# Reading an antibody interface on a small nuclear ribonucleoprotein

## The target and its site

The target is a small nuclear ribonucleoprotein from Nosema bombycis, a microsporidian parasite of silkworms; the sequence shown may be one domain of it.

Target sequence: MKLSDIPNVENFLDKKVKIEITGGTVFIGTLKGYDGFVNVVLQNVTKPLYTDSQVVIKGKEIKSLDLIE

The binder is an antibody Fv, a heavy-chain and a light-chain variable domain, each numbered sequentially along the chain shown.

Starting design: VH: QVQLKQSGPGLVQPGGSLSITCTVSGFSLSGHDVHWVRQSPGKGLEWLGVIWFFGSSDYNTPFTSRLSINKDNSKSQVFFKMNSLQSNDTAIYYCARLGSPKTRYLLYWGQGTLVTVSA VL: DIQMTQSPVILSVSPGERVSFSCRASQSVSNYLHWYQQRTNGSPRLLIKYATTLESGIPSRFSGSGSGTDFTLSINSVESEDIADYYCQQSDEVPFTFGAGTKLELK

Predicted starting complex, target first:
Amino acid sequence: MKLSDIPNVENFLDKKVKIEITGGTVFIGTLKGYDGFVNVVLQNVTKPLYTDSQVVIKGKEIKSLDLIE
Amino acid sequence: QVQLKQSGPGLVQPGGSLSITCTVSGFSLSGHDVHWVRQSPGKGLEWLGVIWFFGSSDYNTPFTSRLSINKDNSKSQVFFKMNSLQSNDTAIYYCARLGSPKTRYLLYWGQGTLVTVSA
Amino acid sequence: DIQMTQSPVILSVSPGERVSFSCRASQSVSNYLHWYQQRTNGSPRLLIKYATTLESGIPSRFSGSGSGTDFTLSINSVESEDIADYYCQQSDEVPFTFGAGTKLELK
Repeated sequence: MKLSDIPNVENFLDKKVKIEITGGTVFIGTLKGYDGFVNVVLQNVTKPLYTDSQVVIKGKEIKSLDLIE
Repeated sequence: QVQLKQSGPGLVQPGGSLSITCTVSGFSLSGHDVHWVRQSPGKGLEWLGVIWFFGSSDYNTPFTSRLSINKDNSKSQVFFKMNSLQSNDTAIYYCARLGSPKTRYLLYWGQGTLVTVSA
Repeated sequence: DIQMTQSPVILSVSPGERVSFSCRASQSVSNYLHWYQQRTNGSPRLLIKYATTLESGIPSRFSGSGSGTDFTLSINSVESEDIADYYCQQSDEVPFTFGAGTKLELK
């Protein structure tokens, strides 16, 4: 995924997002950070279950990133 | 102003270790990735690795066994350590930062640290 | 890894001439291609970002073109202060890779 695919990503900071990655796994959590490679940090992850409170997702694995808050 | 200041030059014996501290100002390490690049006569400009804003590092393949990059966000310091240096590791080592969190170009460069590996 | 090939190795020109630097990537890097100038004893200086965008503070005689695999840096009228080495660099993926450089010298 490229940063241009989410043109207002700075407005998603500290808000709940849904991220689908390659392979179909879906993450739901609070967006705490990102970079120009769309590497992201999520906190308070509620999906998948039994996930660490903070998750790093590499941008090359992201199929979609959507605001749900 | 964004600045990256590196610790001074080093003379390393073959097989020895290199440590460089990159002290940053004008930005937070918790929000920016820091890259390392060296320049040598034999291989030119060579990307060595990155410490990501979230604290993990990635290294260029030839260096994975002997390079570690760490940081202390509260001290605004990035620590570069490489082991098992040989003569072809003689180079100027740079820390560098992208233009902003959203960009992919290296804009701010440290002054460089000359490292000489002598027999 | 993405290989970056620069040509020629050396450009020798007279002041005021137009010069072009070539950079080729071994696979598409989209517009994630950047140009740096390095003077003797200096750190690399960003000139052009994203293939075509002039960095703030860089003289307008510098320009960049291309996308995908073939890229060009141009100086429309060379000045003596432009004597330096010039490098292209891709940031489509890590590891970042650089070309071997082109040395610009005056006749």

The site mixes greasy and charged surface. Strand residues G33, Y34, D35, N39, V41 and V56 form its middle, loop residues G36, F37 and K58 lie around them, and K2 and L3 sit near the target's N-terminus. Heavy-chain CDR-H2 covers the strands and K58, CDR-H3 reaches G36 and Y34, and the light chain mostly faces K2 and F37.

Both the structures and the outcomes here are model predictions, not laboratory results. Each trial mutates the baseline, meaning the best design so far, and "above" or "below" refers to predicted binding.

## CDR-H3 beside G36

Trial 1. What happens when heavy-chain P101, in CDR-H3, loses its rigid ring: P101->T?

Result: the variant scores about level with the baseline, which stays as it is. In the baseline, the backbone of P101 hydrogen-bonds to the backbone of target G36, and T101 makes the same bond. Since the contact doesn't depend on the side chain, the swap probably has little to disturb.

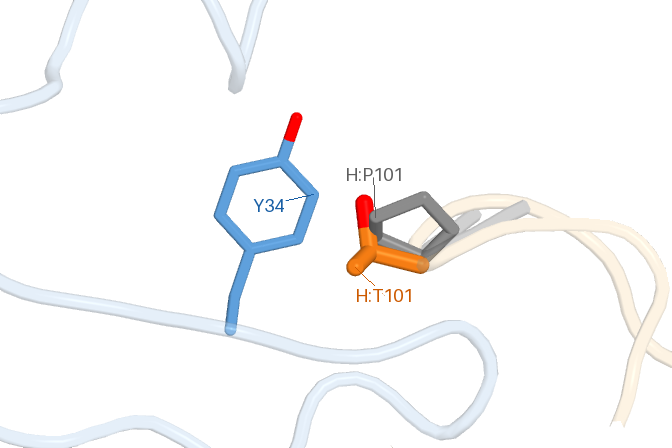
Close-up of heavy-chain P101->T, with the old side chain in gray, the new one in orange and target residue Y34 in blue. These views use one predicted model apiece and draw its polar contacts as dashes; the text counts only contacts that most of the models share.

Trial 2. Can two positions turn acidic at once, one in CDR-H3 and one in light-chain CDR-L1: heavy-chain R104->E + light-chain S30->D?

Result: this pair scores below the baseline, so neither mutation is kept. The R104 side chain hydrogen-bonds to the backbone of G36 and lies against G36 and F37, while light-chain S30 hydrogen-bonds to target K2. Neither replacement is placed with confidence by the model. Losing those contacts may explain the drop, but the trial can't say which mutation matters more.

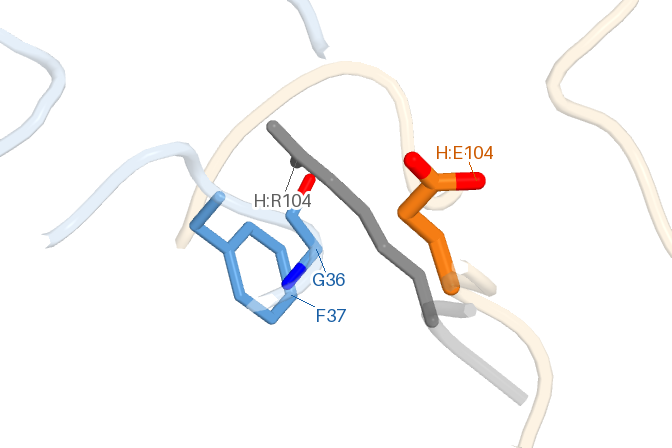
Close-up of heavy-chain R104->E near target residues G36 and F37.

## CDR-H2 over the strands

Trial 3. Would uncharged polar side chains serve in CDR-H2: heavy-chain F53->N + D58->Q?

Result: the double mutant scores below the baseline, which is unchanged. F53 packs against G33, Y34, D35 and V41, and D58 forms a salt bridge with target K58. The model finds no reliable position for N53 or Q58. Asparagine is smaller and more polar than phenylalanine, and glutamine has no charge to offer K58, so either loss could plausibly contribute.

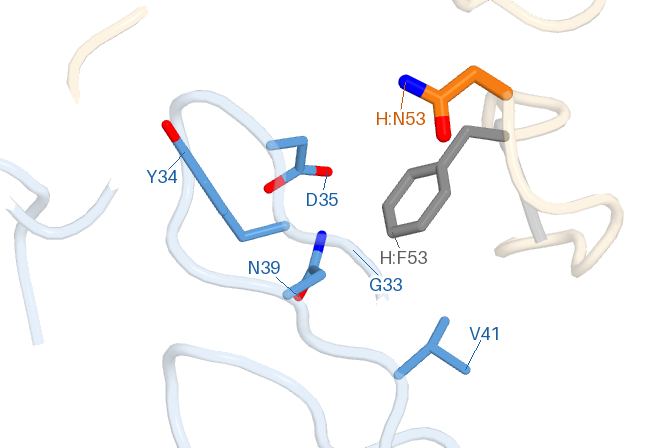
Close-up of heavy-chain F53->N near target residues G33, Y34, D35, N39 and V41.

## Facing Y34 and K2

Trial 4. What if a charged CDR-H3 residue becomes aromatic while a light-chain CDR-L2 residue shrinks slightly: heavy-chain K102->Y + light-chain T52->S?

Result: the pair scores above the baseline and becomes the new one, so both mutations carry forward. K102 reaches L3, E10 and Y34 and forms a salt bridge with E10. Y102 gives that up and packs against Y34 and D35 instead. Light-chain position 52 has no steady target contact before or after, so the contacts point to Y102, perhaps because an aromatic ring suits Y34, though this trial alone doesn't separate the two.

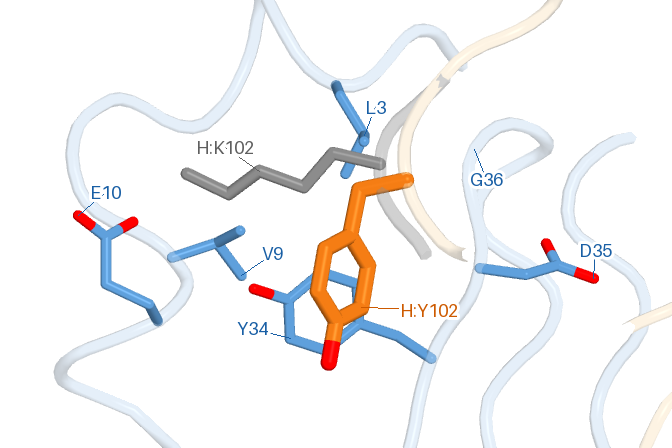
Close-up of heavy-chain K102->Y near target residues L3, V9, E10, Y34, D35 and G36.

Trial 5. Should the light-chain CDR-L1 residue nearest the target's N-terminus be aromatic or acidic: light-chain Y32->D?

Result: the acidic version scores above the baseline, and D32 is carried forward. Y32 lies against target K2, whereas D32 forms a salt bridge with it. Here a single mutation accounts for the whole change, and the likely reason is that a negative side chain complements the positive lysine.

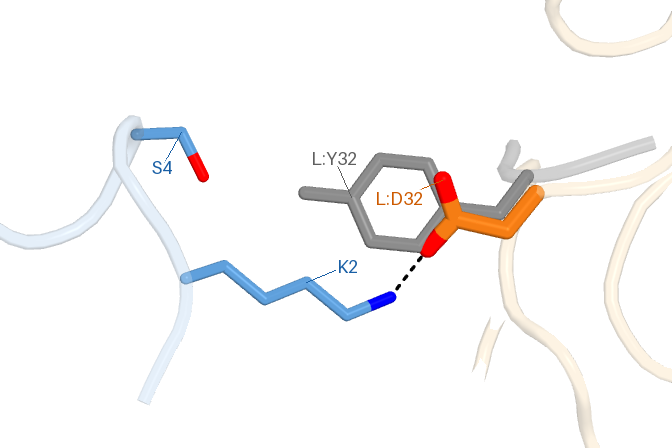
Close-up of light-chain Y32->D near target residues K2 and S4.

## CDR-H2 aromatics and the K2 contact

Trial 6. Can one aromatic replace another while an acid grows longer: heavy-chain W52->Y + light-chain D32->E?

Result: the combination scores below the baseline, and both mutations are dropped. W52 packs on target F37, but Y52 makes only faint contact with D35, N39 and K58. On the light chain, the salt bridge from D32 to K2 gives way to a weak touch from E32. Heavy-chain H35 and light-chain V94 now reach F37, without rescuing the score. The longer acid may fit K2 less well, but the two mutations remain entangled.

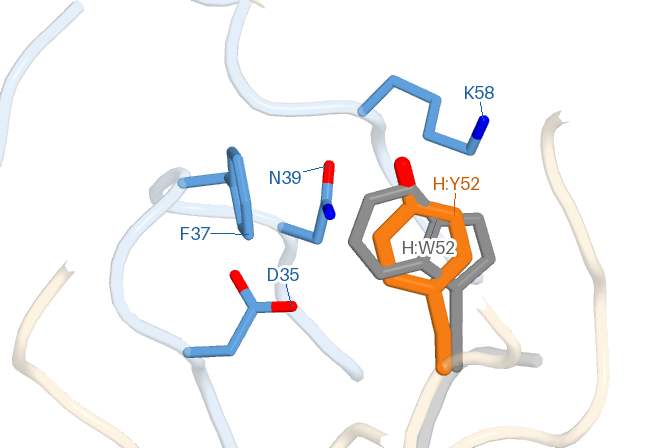
Close-up of heavy-chain W52->Y near target residues D35, F37, N39 and K58.

Trial 7. What does a positive charge do in CDR-H2 if the light-chain acid is also removed: heavy-chain F54->R + light-chain D32->G?

Result: the score falls far below the baseline, which stands. F54 packs against N39, V41, V56 and K58, and D32 holds K2 through its salt bridge. Neither R54 nor G32 has a confidently modelled position. Arginine would bring positive charge towards K58, and glycine has no side chain with which to hold K2; both are plausible causes, and the trial doesn't divide the blame.

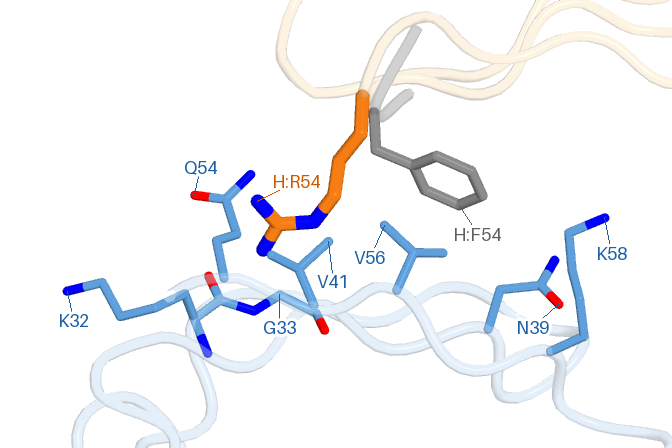
Close-up of heavy-chain F54->R, laid onto the earlier design's pose, near target residues K32, G33, N39, V41, Q54, V56 and K58.

## CDR-H3 again, and its neighbours

Trial 8. Does the tyrosine in CDR-H3 need its hydroxyl, and can the loop take a proline: heavy-chain L98->P + Y102->F?

Result: the variant scores below the baseline, so L98 and Y102 stay. F102 still packs on Y34 and adds L3, while L98's slight contact with F37 disappears. Contacts also appear elsewhere, from D33 to D35, F53 to N39 and light-chain V94 to F37. The contact picture therefore doesn't explain the loss. Proline's rigidity is one possible cause, but it isn't isolated here.

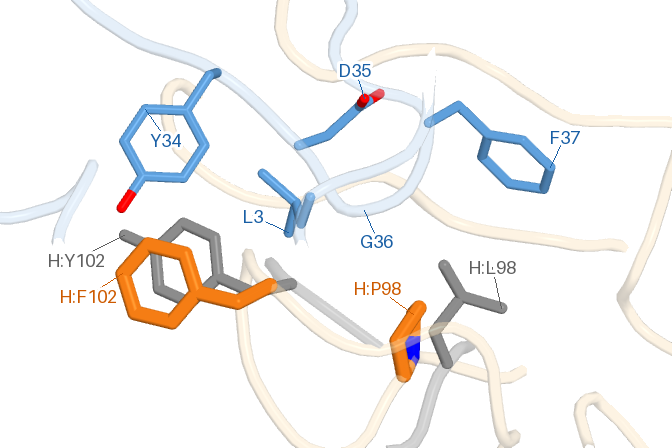
Close-up of heavy-chain L98->P and Y102->F near target residues L3, Y34, D35, G36 and F37.

Trial 9. Can branched aliphatic side chains stand in for two CDR-H2 aromatics: heavy-chain W52->V + F54->I?

Result: far below the baseline, so the aromatics remain. W52's packing on F37 is replaced by V52 against N39. I54 keeps V41 and V56 but loses N39 and K58. Several new contacts form, including L98 with F37 and R104 with K2, yet they don't compensate. The smaller, non-aromatic side chains probably cover less of the surface, though the share of each is unknown.

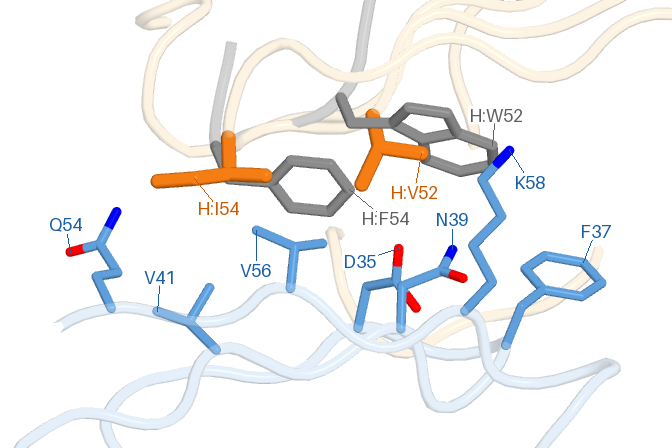
Close-up of heavy-chain W52->V and F54->I near target residues D35, F37, N39, V41, Q54, V56 and K58.

## Testing single positions

Trial 10. Would a large aromatic in CDR-L1 make more of K2: light-chain S30->W?

Result: the tryptophan scores below the baseline, and S30 is retained. S30 hydrogen-bonds to K2, while W30 packs against the same lysine. More surface doesn't pay here, perhaps because bulky tryptophan gives up a compact polar contact.

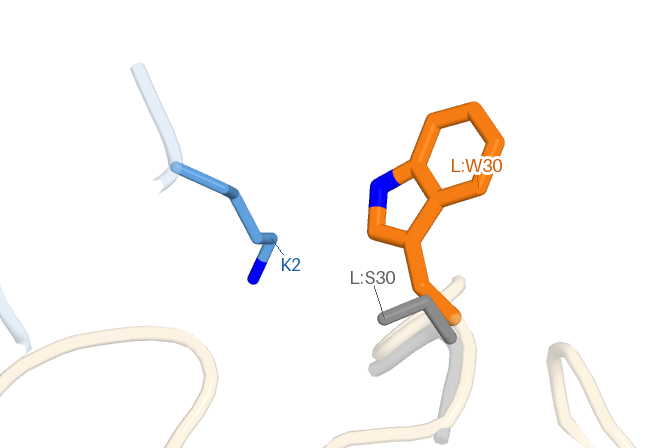
Close-up of light-chain S30->W near target residue K2.

Trial 11. With everything else in place, what if CDR-H3 gets its lysine back: heavy-chain Y102->K?

Result: the reversal scores far below the baseline, so Y102 stays. K102 packs on L3 and Y34 and regains the salt bridge with E10, whereas Y102 packs on Y34 alone. Counting contacts would favor lysine, so they don't explain the result. The trial does isolate position 102, and it supports tyrosine as the source of the gain in trial 4.

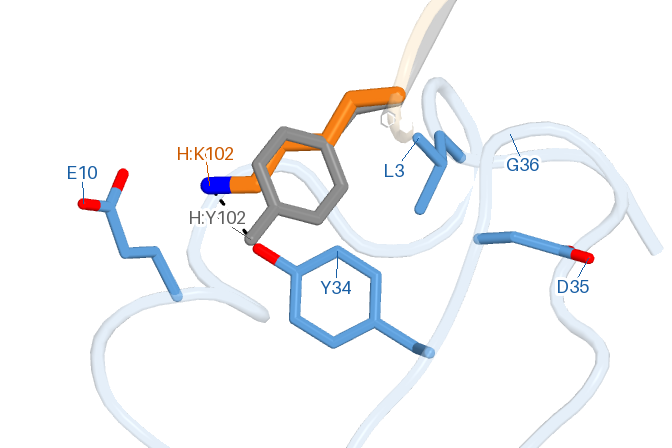
Close-up of heavy-chain Y102->K near target residues L3, E10, Y34, D35 and G36.

Trial 12. Could another acid help in light-chain CDR-L3: light-chain S91->E?

Result: it scores below the baseline and isn't kept. S91 has only a marginal contact with F37, and E91 has no steady one. Other contacts shift: light-chain S30 loses its hydrogen bond to K2, and R104 loses the one to the backbone of G36, while heavy-chain H35 and light-chain V94 gain F37. The larger, charged side chain may disturb its surroundings.

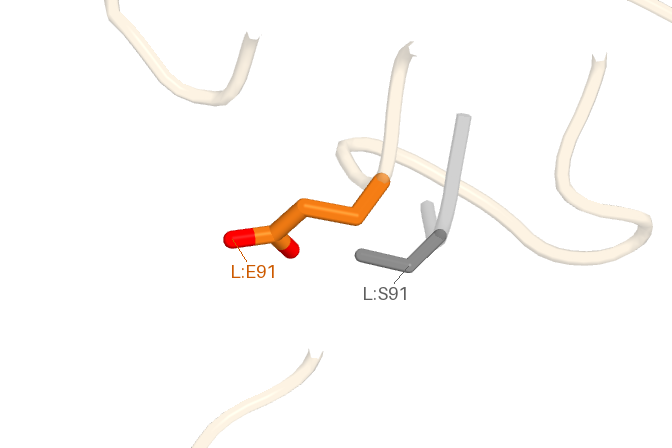
Close-up of light-chain S91->E, where no target residue is close enough to be drawn.

Trial 13. How much does the tip of CDR-H3 depend on its side chains: heavy-chain Y102->A + T103->I?

Result: the score drops far below the baseline, which is kept. Y102's packing on Y34 shrinks to slight contacts from A102 with L3, Y34 and G36. I103 keeps a faint touch on G36 but loses F37. New contacts from D33 and F53 don't offset this. Alanine's small size is a likely factor, with the part played by I103 unresolved.

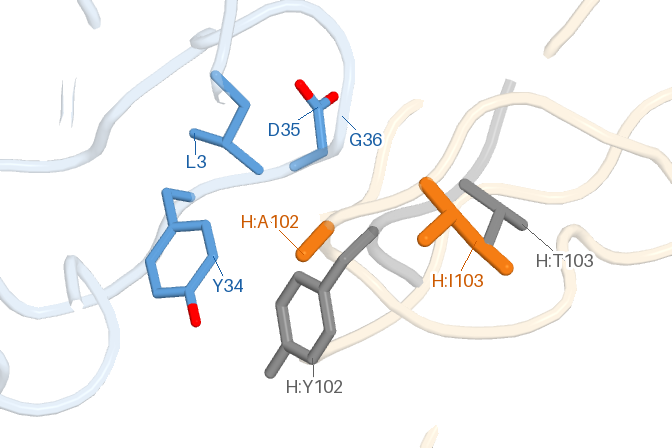
Close-up of heavy-chain Y102->A and T103->I near target residues L3, Y34, D35 and G36.

Trial 14. Is greasiness enough at the centre of CDR-H2, or is a ring needed: heavy-chain F53->L?

Result: leucine scores far below the baseline, and F53 stays. F53 packs against G33, Y34, D35 and V41; L53 only grazes D35, and neighbouring F54 loses its contact with K58. Leucine is hydrophobic too, so the missing aromatic ring is the probable difference.

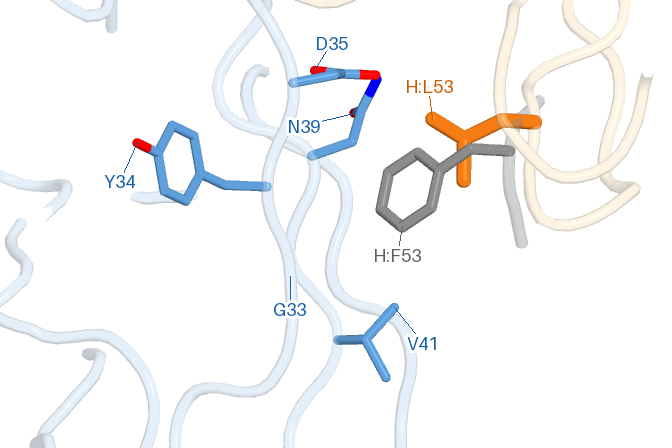
Close-up of heavy-chain F53->L near target residues G33, Y34, D35, N39 and V41.

## CDR-H1 and CDR-H2 near D35 and K58

Trial 15. What if an acid facing D35 becomes its neutral amide, while the CDR-H2 tryptophan becomes tyrosine: heavy-chain D33->N + W52->Y?

Result: the pair scores above the baseline and replaces it, with both mutations carried forward. D33 places like charge close to D35, whereas N33 hydrogen-bonds to it. W52's packing on F37 gives way to Y52 packing on K58, and R104 also gains K2. Removing the charge clash is a reasonable explanation, but the gain belongs to the pair. W52->Y also appears in trial 6, which falls below its baseline with a different partner.

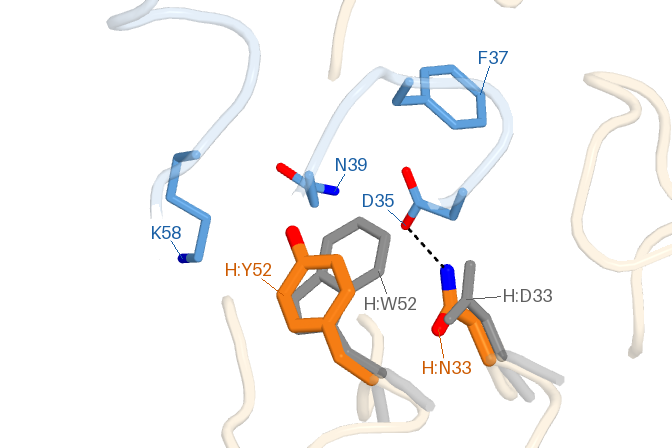
Close-up of heavy-chain D33->N and W52->Y near target residues D35, F37, N39 and K58.

## The design that results

The best design overall is the one from trial 15. It carries heavy-chain D33->N, W52->Y and K102->Y with light-chain Y32->D and T52->S, and it scores far above the start.

Final design: VH: QVQLKQSGPGLVQPGGSLSITCTVSGFSLSGHNVHWVRQSPGKGLEWLGVIYFFGSSDYNTPFTSRLSINKDNSKSQVFFKMNSLQSNDTAIYYCARLGSPYTRYLLYWGQGTLVTVSA VL: DIQMTQSPVILSVSPGERVSFSCRASQSVSNDLHWYQQRTNGSPRLLIKYASTLESGIPSRFSGSGSGTDFTLSINSVESEDIADYYCQQSDEVPFTFGAGTKLELK

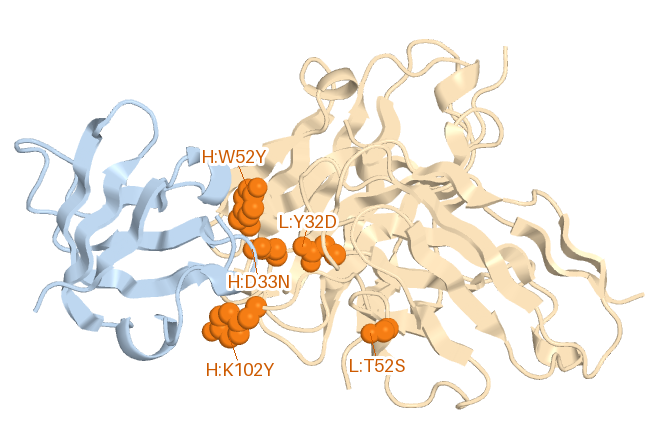
The whole final complex, with the target in pale blue, the binder in pale orange and the side chains that differ from the start as orange spheres.

## What this target wants from a binder

The predictions favor an aromatic core in heavy-chain CDR-H2. F53 covers G33, Y34, D35 and V41, and even leucine is a poor substitute. F54 covers N39, V41, V56 and K58; arginine and isoleucine both accompany large losses there, though always with a second mutation. Position 52 depends on context: tyrosine succeeds beside N33 but not beside light-chain E32.

In CDR-H3, tyrosine at 102 suits Y34 and clearly outscores lysine. Alanine and phenylalanine were tried only in pairs, so their verdicts are less certain. R104 is worth keeping for G36 and F37, while position 101 tolerates change because its backbone makes the contact.

Charge should be matched. Target K2 favors a light-chain aspartate at 32, helped by S30 and D92, and K58 is paired with heavy-chain D58. Near target D35, a neutral hydrogen-bonding residue such as N33 looks better than another acid, although that gain came with Y52. Light-chain F96, never varied, adds packing on F37.

What to avoid, on these predictions, is trimming the CDR-H2 aromatics, bulk at light-chain 30, or an acid at light-chain 91. Nor should contacts simply be counted: lysine at 102 makes more of them than tyrosine and still scores far lower.